# Designing a nanobody against a Brassica FBD domain

A tryptophan on a short strand is the landmark of this site, with an arginine and a histidine in the loop just after it and a helix alongside. The target is an FBD domain-containing protein from Brassica cretica, possibly just one domain of it, and the binder is a nanobody. All structures here, and every gain, loss or lack of change, are estimated by computation and not measured.

Target sequence: MSHLEIFEWRHYNGTDQEREAAKYILGNASCLKKASFYSKSARKRDILKELESVARGSKTCMLVFE

Starting nanobody: QVQLQESGGGLVQAGGSLRLSCAASRSTFSILIANWYRQPPGMQRELVATIAMDGTTKYADSVKGRFTISRDRARNTVYLQMNSLKPEDTGVYYCNALLRHRLRGYAEMYWGQGTQVTVSS

A model of the two together, with the target as the first chain:
């Protein structure tokens, strides 16, 4: 995780388990510049809000949600 | 290209034990989080056990104290140790895991094909 600069999660559904994993990844990837999450869920708006609230180990990380 | 493969299922008498394995088919992928589900005959698939990124485990009430999920990062494999098996544990067991490509960095949830566990009385 410490060297990871780009992260992409394909078919993110925002389940509790997925959210906990996302929290861990975003919080521990101190070199992360961009994190992309792709979702086809009907809950995309809620999922984005949940992701935006996650603490980031990289202060400059750009969150991309599509 | 990458797949999850379950193994270790079979027929066992009540009170017996089995160890299920779930492995990624490519060494270029690592298992980040994993679940075991089971589908009893004629019923819906149900969550049995979960192992999180930090190694924290959770279990369905029906299997607590009898089943143990674990992860061997060196072997890129997740296990389900099933002890004190009961006939109601009969079903198809599925591995479900978040796999990440070690170099390219992308991740996605995958399902295995399932392995049959049959517990006779």
């Amino acid at each position: 995780m410490s060297h990871l600069e780009i992260f992409e999660w394909r078919h993110y559904n925002g389940t509790d388990q997925e959210r906990e994993a996302a929290k861990y990844i975003l919080g521990n990837a101190s070199c992360l510049k961009k994190a992309s999450f792709y979702s086809k869920s009907a809950r995309k708006r809620d999922i984005l809000k949940e992701l935006e609230s996650v603490a980031r180990g990289s202060k400059t990380c750009m969150l991309v949600f599509e | 290209q990458v797949q999850l493969q379950e193994s270790g299922g079979g027929l066992v008498q009540a009170g017996g034990s089995l160890r299920l394995s779930c492995a990624a088919s490519r060494s270029t992928f690592s298992i980040l989080i994993a679940n075991w589900y089971r589908q009893p005959p004629g019923m819906q698939r149900e969550l049995v056990a979960t192992i999180a990124m930090d190694g924290t485990t959770k279990y369905a009430d029906s299997v607590k104290g009898r089943f143990t999920i674990s992860r061997d990062r060196a072997r890129n494999t997740v296990y389900l140790q099933m002890n004190s098996l009961k006939p109601e544990d009969t079903g198809v067991y599925y591995c479900n895991a978040l796999l990440r490509h070690r170099l390219r960095g992308y991740a996605e949830m995958y399902w295995g094909q399932g392995t049959q566990v049959t517990v006779s009385s």

Numbering runs sequentially along each chain, not by an antibody scheme. At the start, the binder's CDR3 pairs with the target's strand and the loop beyond it, while CDR1 and CDR2 face the helix. Each variant is made from the template, the best design so far, and compared with it.

## What does A52P+E108D do?

This variant is expected to be a stronger binder and becomes the template. In CDR3, Glu108 lies against the target's Arg10 and His11 and hydrogen-bonds to the histidine. The shorter Asp108 keeps that bond and adds one to the backbone of His11, so its carboxylate may fit the loop more closely. CDR2 position 52 has no steady contact as alanine or proline, and the credit cannot be divided between the edits. Elsewhere, the binder's Thr50 gains a hydrogen bond to the target's Gln17.

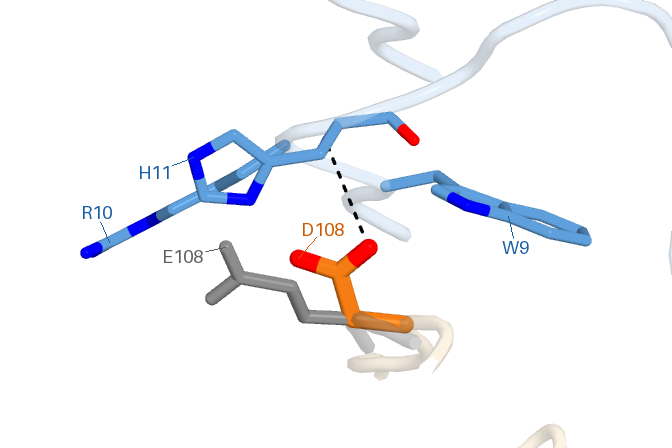
E108D beside Trp9, Arg10 and His11, with the old side chain gray, the new one orange and target residues blue. These views use one predicted model apiece and draw its polar contacts as dashes; a bond that most other predictions lack is treated as absent in the text.

## How does T50V+Y106P fare?

Computed binding goes down. Valine resembles threonine in shape but has no hydroxyl, and CDR2 position 50 loses its hydrogen bond to the target's Gln17. The pose shifts, and the binder's Asn35 loses its bond to Gln17 too. In CDR3, Pro106 touches the target's Glu8, as tyrosine does, and also Arg10. Leaving the glutamine without these polar partners is a plausible cost, though the proline may contribute.

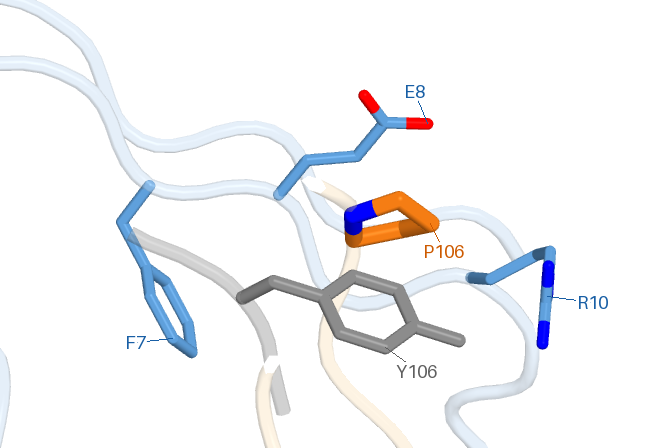
Y106P near the target's Phe7, Glu8 and Arg10.

## What happens with R104M+D108N?

The variant is much less likely to bind, by the model. CDR3 position 104 only grazes the target, at Leu4 as arginine and at Leu4 and Ile6 as methionine. Asn108 still rests against the target's His11 but loses the hydrogen bonds that aspartate makes there. Since the two are nearly the same size, the charged carboxylate may be what matters.

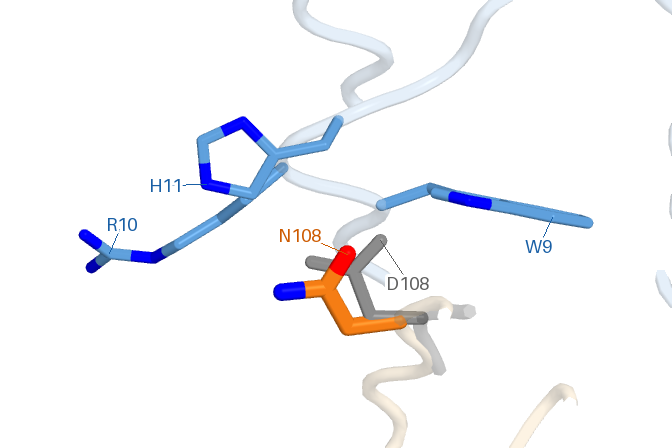
D108N with the target's Trp9, Arg10 and His11.

## What about Y106F+D108S?

This pair is computed to be unfavorable. Without the tyrosine hydroxyl, Phe106 still meets the target's Glu8 and adds Arg10. Ser108 keeps a hydrogen bond to His11, but its backbone partner changes from His11 to Arg10. A small neutral hydroxyl may be only a partial substitute for aspartate.

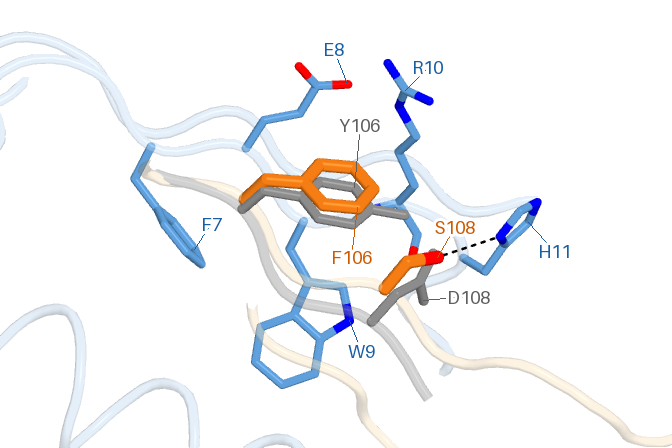
D108S and Y106F along the target's Phe7, Glu8, Trp9, Arg10 and His11.

## What does D108Y do on its own?

Computed binding falls sharply. The nanobody takes a different pose, with Tyr108 against the target's Glu8 and the His11 bonds gone. This edit isolates position 108, and it suggests that a bulky ring cannot replace a short acid at this loop.

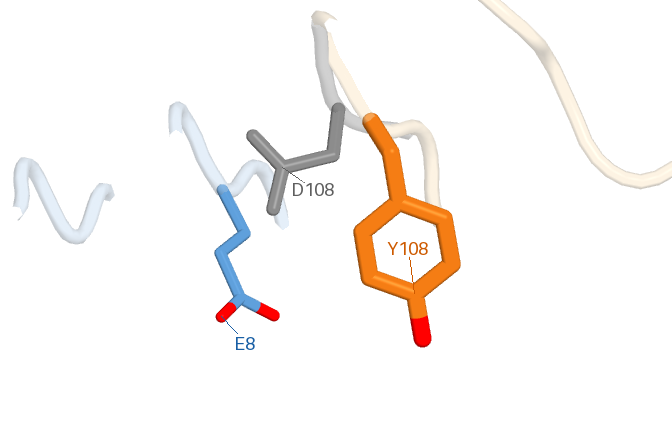
D108Y near the target's Glu8, with the old binder laid onto the new pose.

## How does R104L+A107K turn out?

It is expected to be a far weaker binder. In the template, Arg104 just brushes the target's Leu4, while Ala107 sits against Phe7 and pairs its backbone with Glu8. The variant has no reliable pose, so its contacts cannot be read. A long, charged lysine might crowd the close pairing of the strands, but that is conjecture.

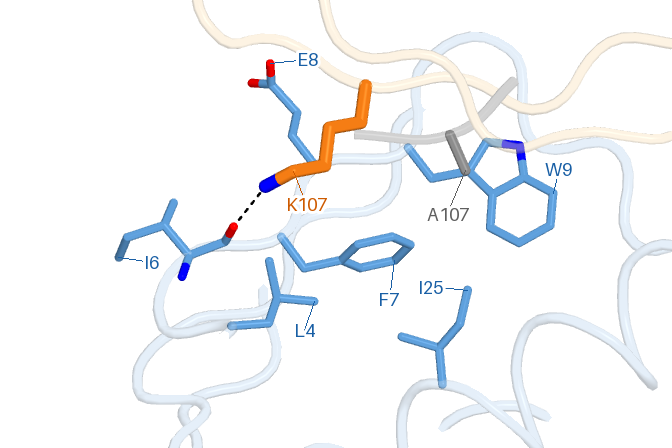
A107K with the target's Leu4, Ile6, Phe7, Glu8, Trp9 and Ile25.

## What follows from L32Q+D108S?

The variant is less likely to bind, by the model. In CDR1, Leu32 lightly touches the target's Ile25, whereas the polar Gln32 has no steady contact. Ser108 lies against Arg10 and bonds to its backbone, giving up His11. Either loss could account for the decline.

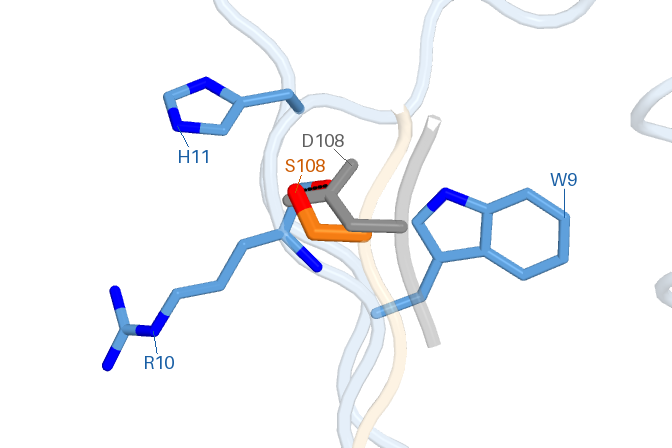
D108S beside the target's Trp9, Arg10 and His11.

## What is the effect of R100N?

It is computed to be strongly unfavorable. Arg100 in CDR3 reaches the target's Met1, but the shorter asparagine only skims Phe7. The binder's Asp108 also loses its bond to the His11 backbone. A small polar side chain probably covers this nonpolar patch less well than the long stem of arginine.

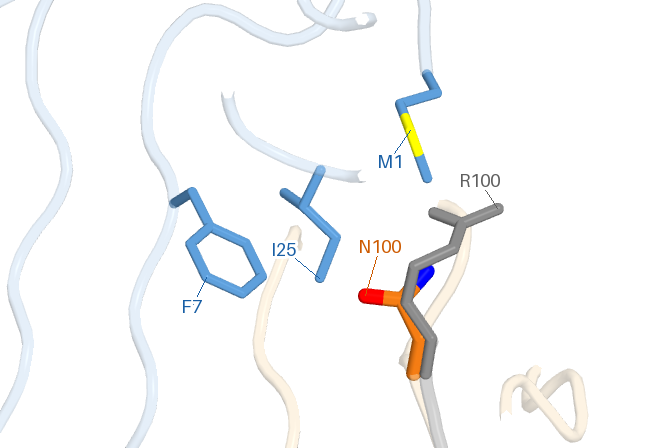
R100N with the target's Met1, Phe7 and Ile25.

## What does L98W do?

Computed binding drops steeply. Leu98 in CDR3 rests on the target's Trp9, and with tryptophan in its place the model finds no dependable pose. There are no new contacts to inspect, but the larger side chain may simply lack room.

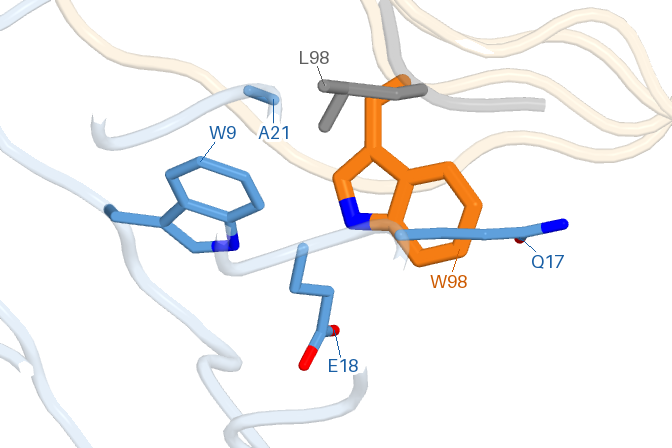
L98W among the target's Trp9, Gln17, Glu18 and Ala21.

## How does L98F+D108N compare?

The variant is expected to be a much weaker binder. Phe98 keeps the contact with the target's Trp9 and also reaches Ala21 and Ile25. Asn108 leaves His11 and bonds to Trp9 and the Arg10 backbone. The wider contacts bring no net benefit, and the cost could come from losing His11, from the ring's bulk or from both.

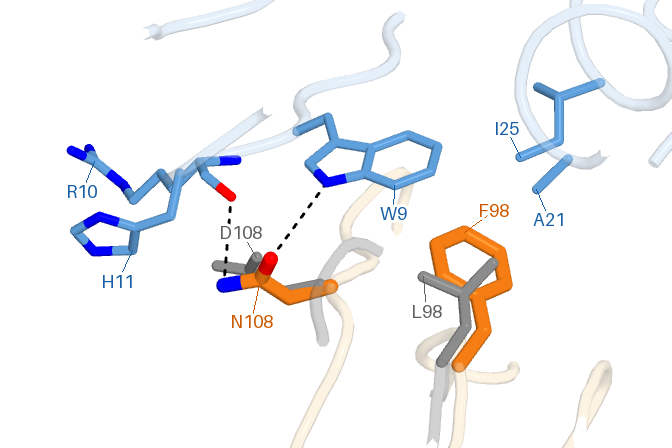
D108N and L98F with the target's Trp9, Arg10, His11, Ala21 and Ile25.

## What happens with I33F?

The nanobody is more likely to bind, by the model, and this variant becomes the template. Ile33 in CDR1 touches the target's Gln17, while Phe33 spreads across Gln17, Glu18 and Ala21. Alanine's small side chain leaves room on the helix surface, which a broad, flat ring seems to fill well.

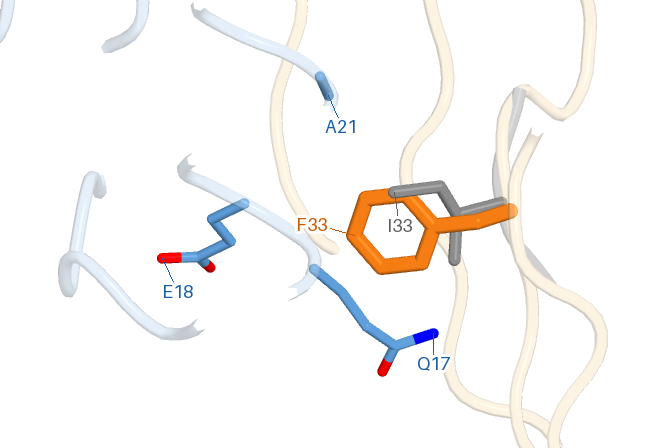
I33F against the target's Gln17, Glu18 and Ala21.

## What about F33L+Y106P?

Computed binding goes down a long way. Leu33 makes only glancing contact with the target's Gln17 and Ala21, and none with Glu18. Tyr106 lies against Arg10 in this template, and proline keeps that contact while adding Glu8. Thinner coverage of the helix is a likely cause, though proline also constrains the CDR3 backbone.

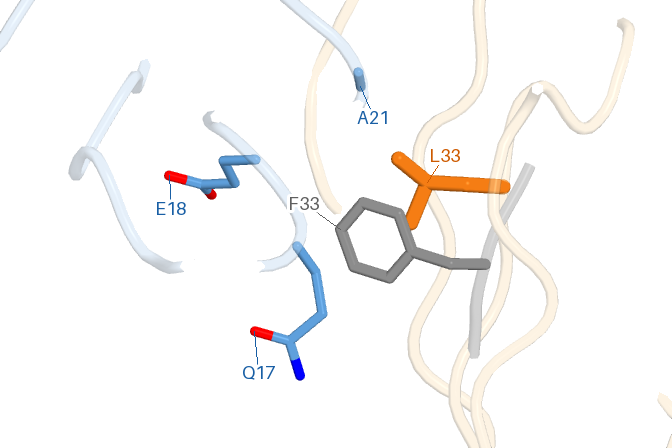
F33L facing the target's Gln17, Glu18 and Ala21.

## How does F33T+Y106E fare?

The pair is computed to be highly unfavorable. Of the target residues that phenylalanine covers, the small Thr33 retains only Ala21. Glu106 still touches Arg10 but puts a negative charge close to the target's Glu8. Lost surface and charge repulsion may both play a part.

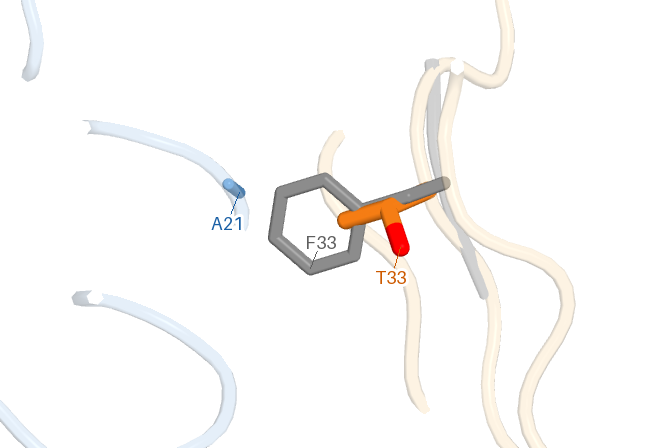
F33T near the target's Ala21, with the old binder laid onto the new pose.

## What does R100Y do?

This variant is expected to be a stronger binder, and it is carried forward as the template. Here Arg100 only grazes the target's Met1 and Leu4. Tyr100 settles against Leu4 and Phe7 and hydrogen-bonds to the backbone of Ile6, so a ring with a polar tip appears to suit a nonpolar patch beside exposed backbone. The binder's Leu32 also meets Ile25, and Phe33 trades Gln17 and Glu18 for Glu20 and Tyr24.

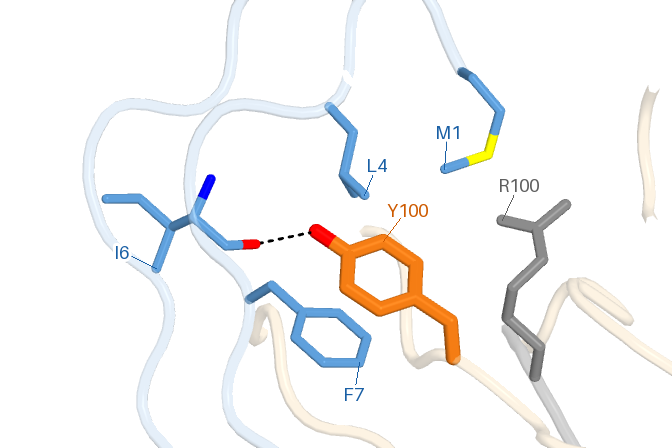
R100Y with the target's Met1, Leu4, Ile6 and Phe7.

## What follows from D54I+D108S?

The variant is far less likely to bind, by the model. In CDR2, Ile54 replaces a backbone hydrogen bond to the target's Tyr24 with simple contact. In this template Asp108 also forms a salt bridge with Arg10, which neutral serine cannot make. Ser108 bonds to His11 and the Arg10 backbone but loses the His11 backbone. Polar contacts are lost at both positions, so neither edit can be singled out.

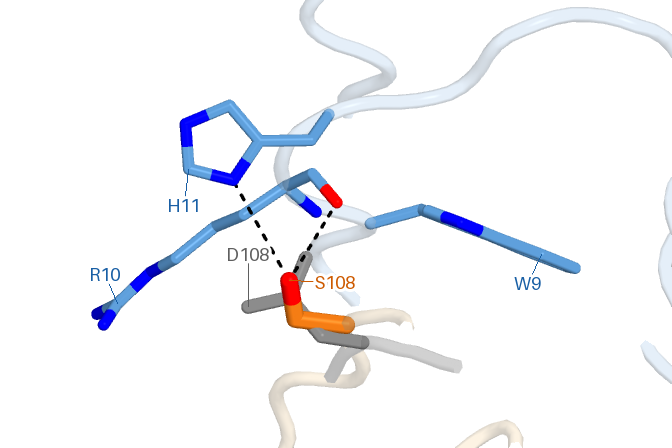
D108S next to the target's Trp9, Arg10 and His11.

## What is the effect of Y100L?

Computed binding goes down. Leucine still contacts the target's Leu4 and Phe7 but has no hydroxyl for the Ile6 backbone. The binder's Phe33 returns to Gln17 and Glu18, and Leu32 leaves Ile25. Nonpolar contact alone seems to supply only part of what tyrosine offers.

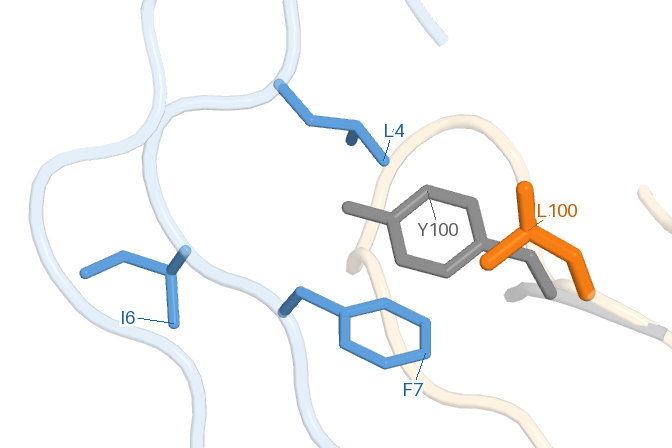
Y100L beside the target's Leu4, Ile6 and Phe7.

## Which design comes out best?

The best carries I33F+A52P+R100Y+E108D. It is expected to be a far stronger binder than the starting nanobody, and its interface is predicted with confidence.

Final sequence: QVQLQESGGGLVQAGGSLRLSCAASRSTFSILFANWYRQPPGMQRELVATIPMDGTTKYADSVKGRFTISRDRARNTVYLQMNSLKPEDTGVYYCNALLYHRLRGYADMYWGQGTQVTVSS

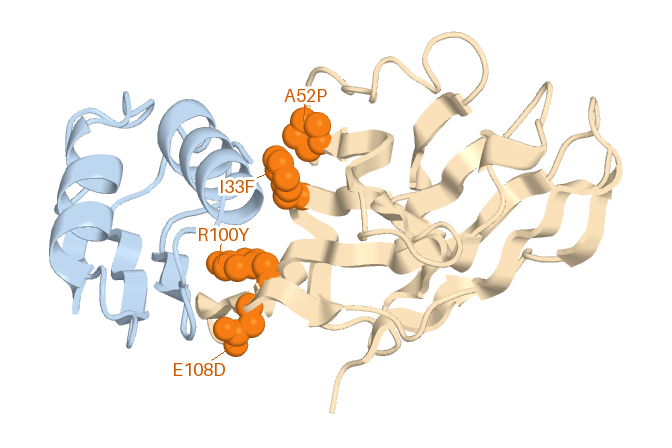
The final complex, with the target pale blue, the binder pale orange and side chains that differ from the start as orange spheres.

## What does this target want from a binder?

Along the target's strand and loop, the predictions favor a short acid at binder position 108 for Arg10 and His11, and tyrosine at 100 to cover Leu4 and Phe7 while bonding to the Ile6 backbone. They also favor keeping the moderately sized Leu98 against Trp9 and the small Ala107 where the backbones pair.

On the helix, they favor an aromatic ring at binder position 33, over the target's Ala21. The final model also has the binder's Asn35 and Thr50 bonding to Gln17, Lys58 pairing with Glu20, Leu32 against Phe7 and Ile25, and residues 52 to 54 meeting Tyr24, though none of these is tested alone.

The clearest edits to avoid, by the model, are tyrosine at 108, tryptophan at 98, and asparagine or leucine at 100. Serine or asparagine at 108, smaller side chains at 33, lysine at 107, and proline or glutamate at 106 also look unfavorable, but that evidence comes only from paired edits.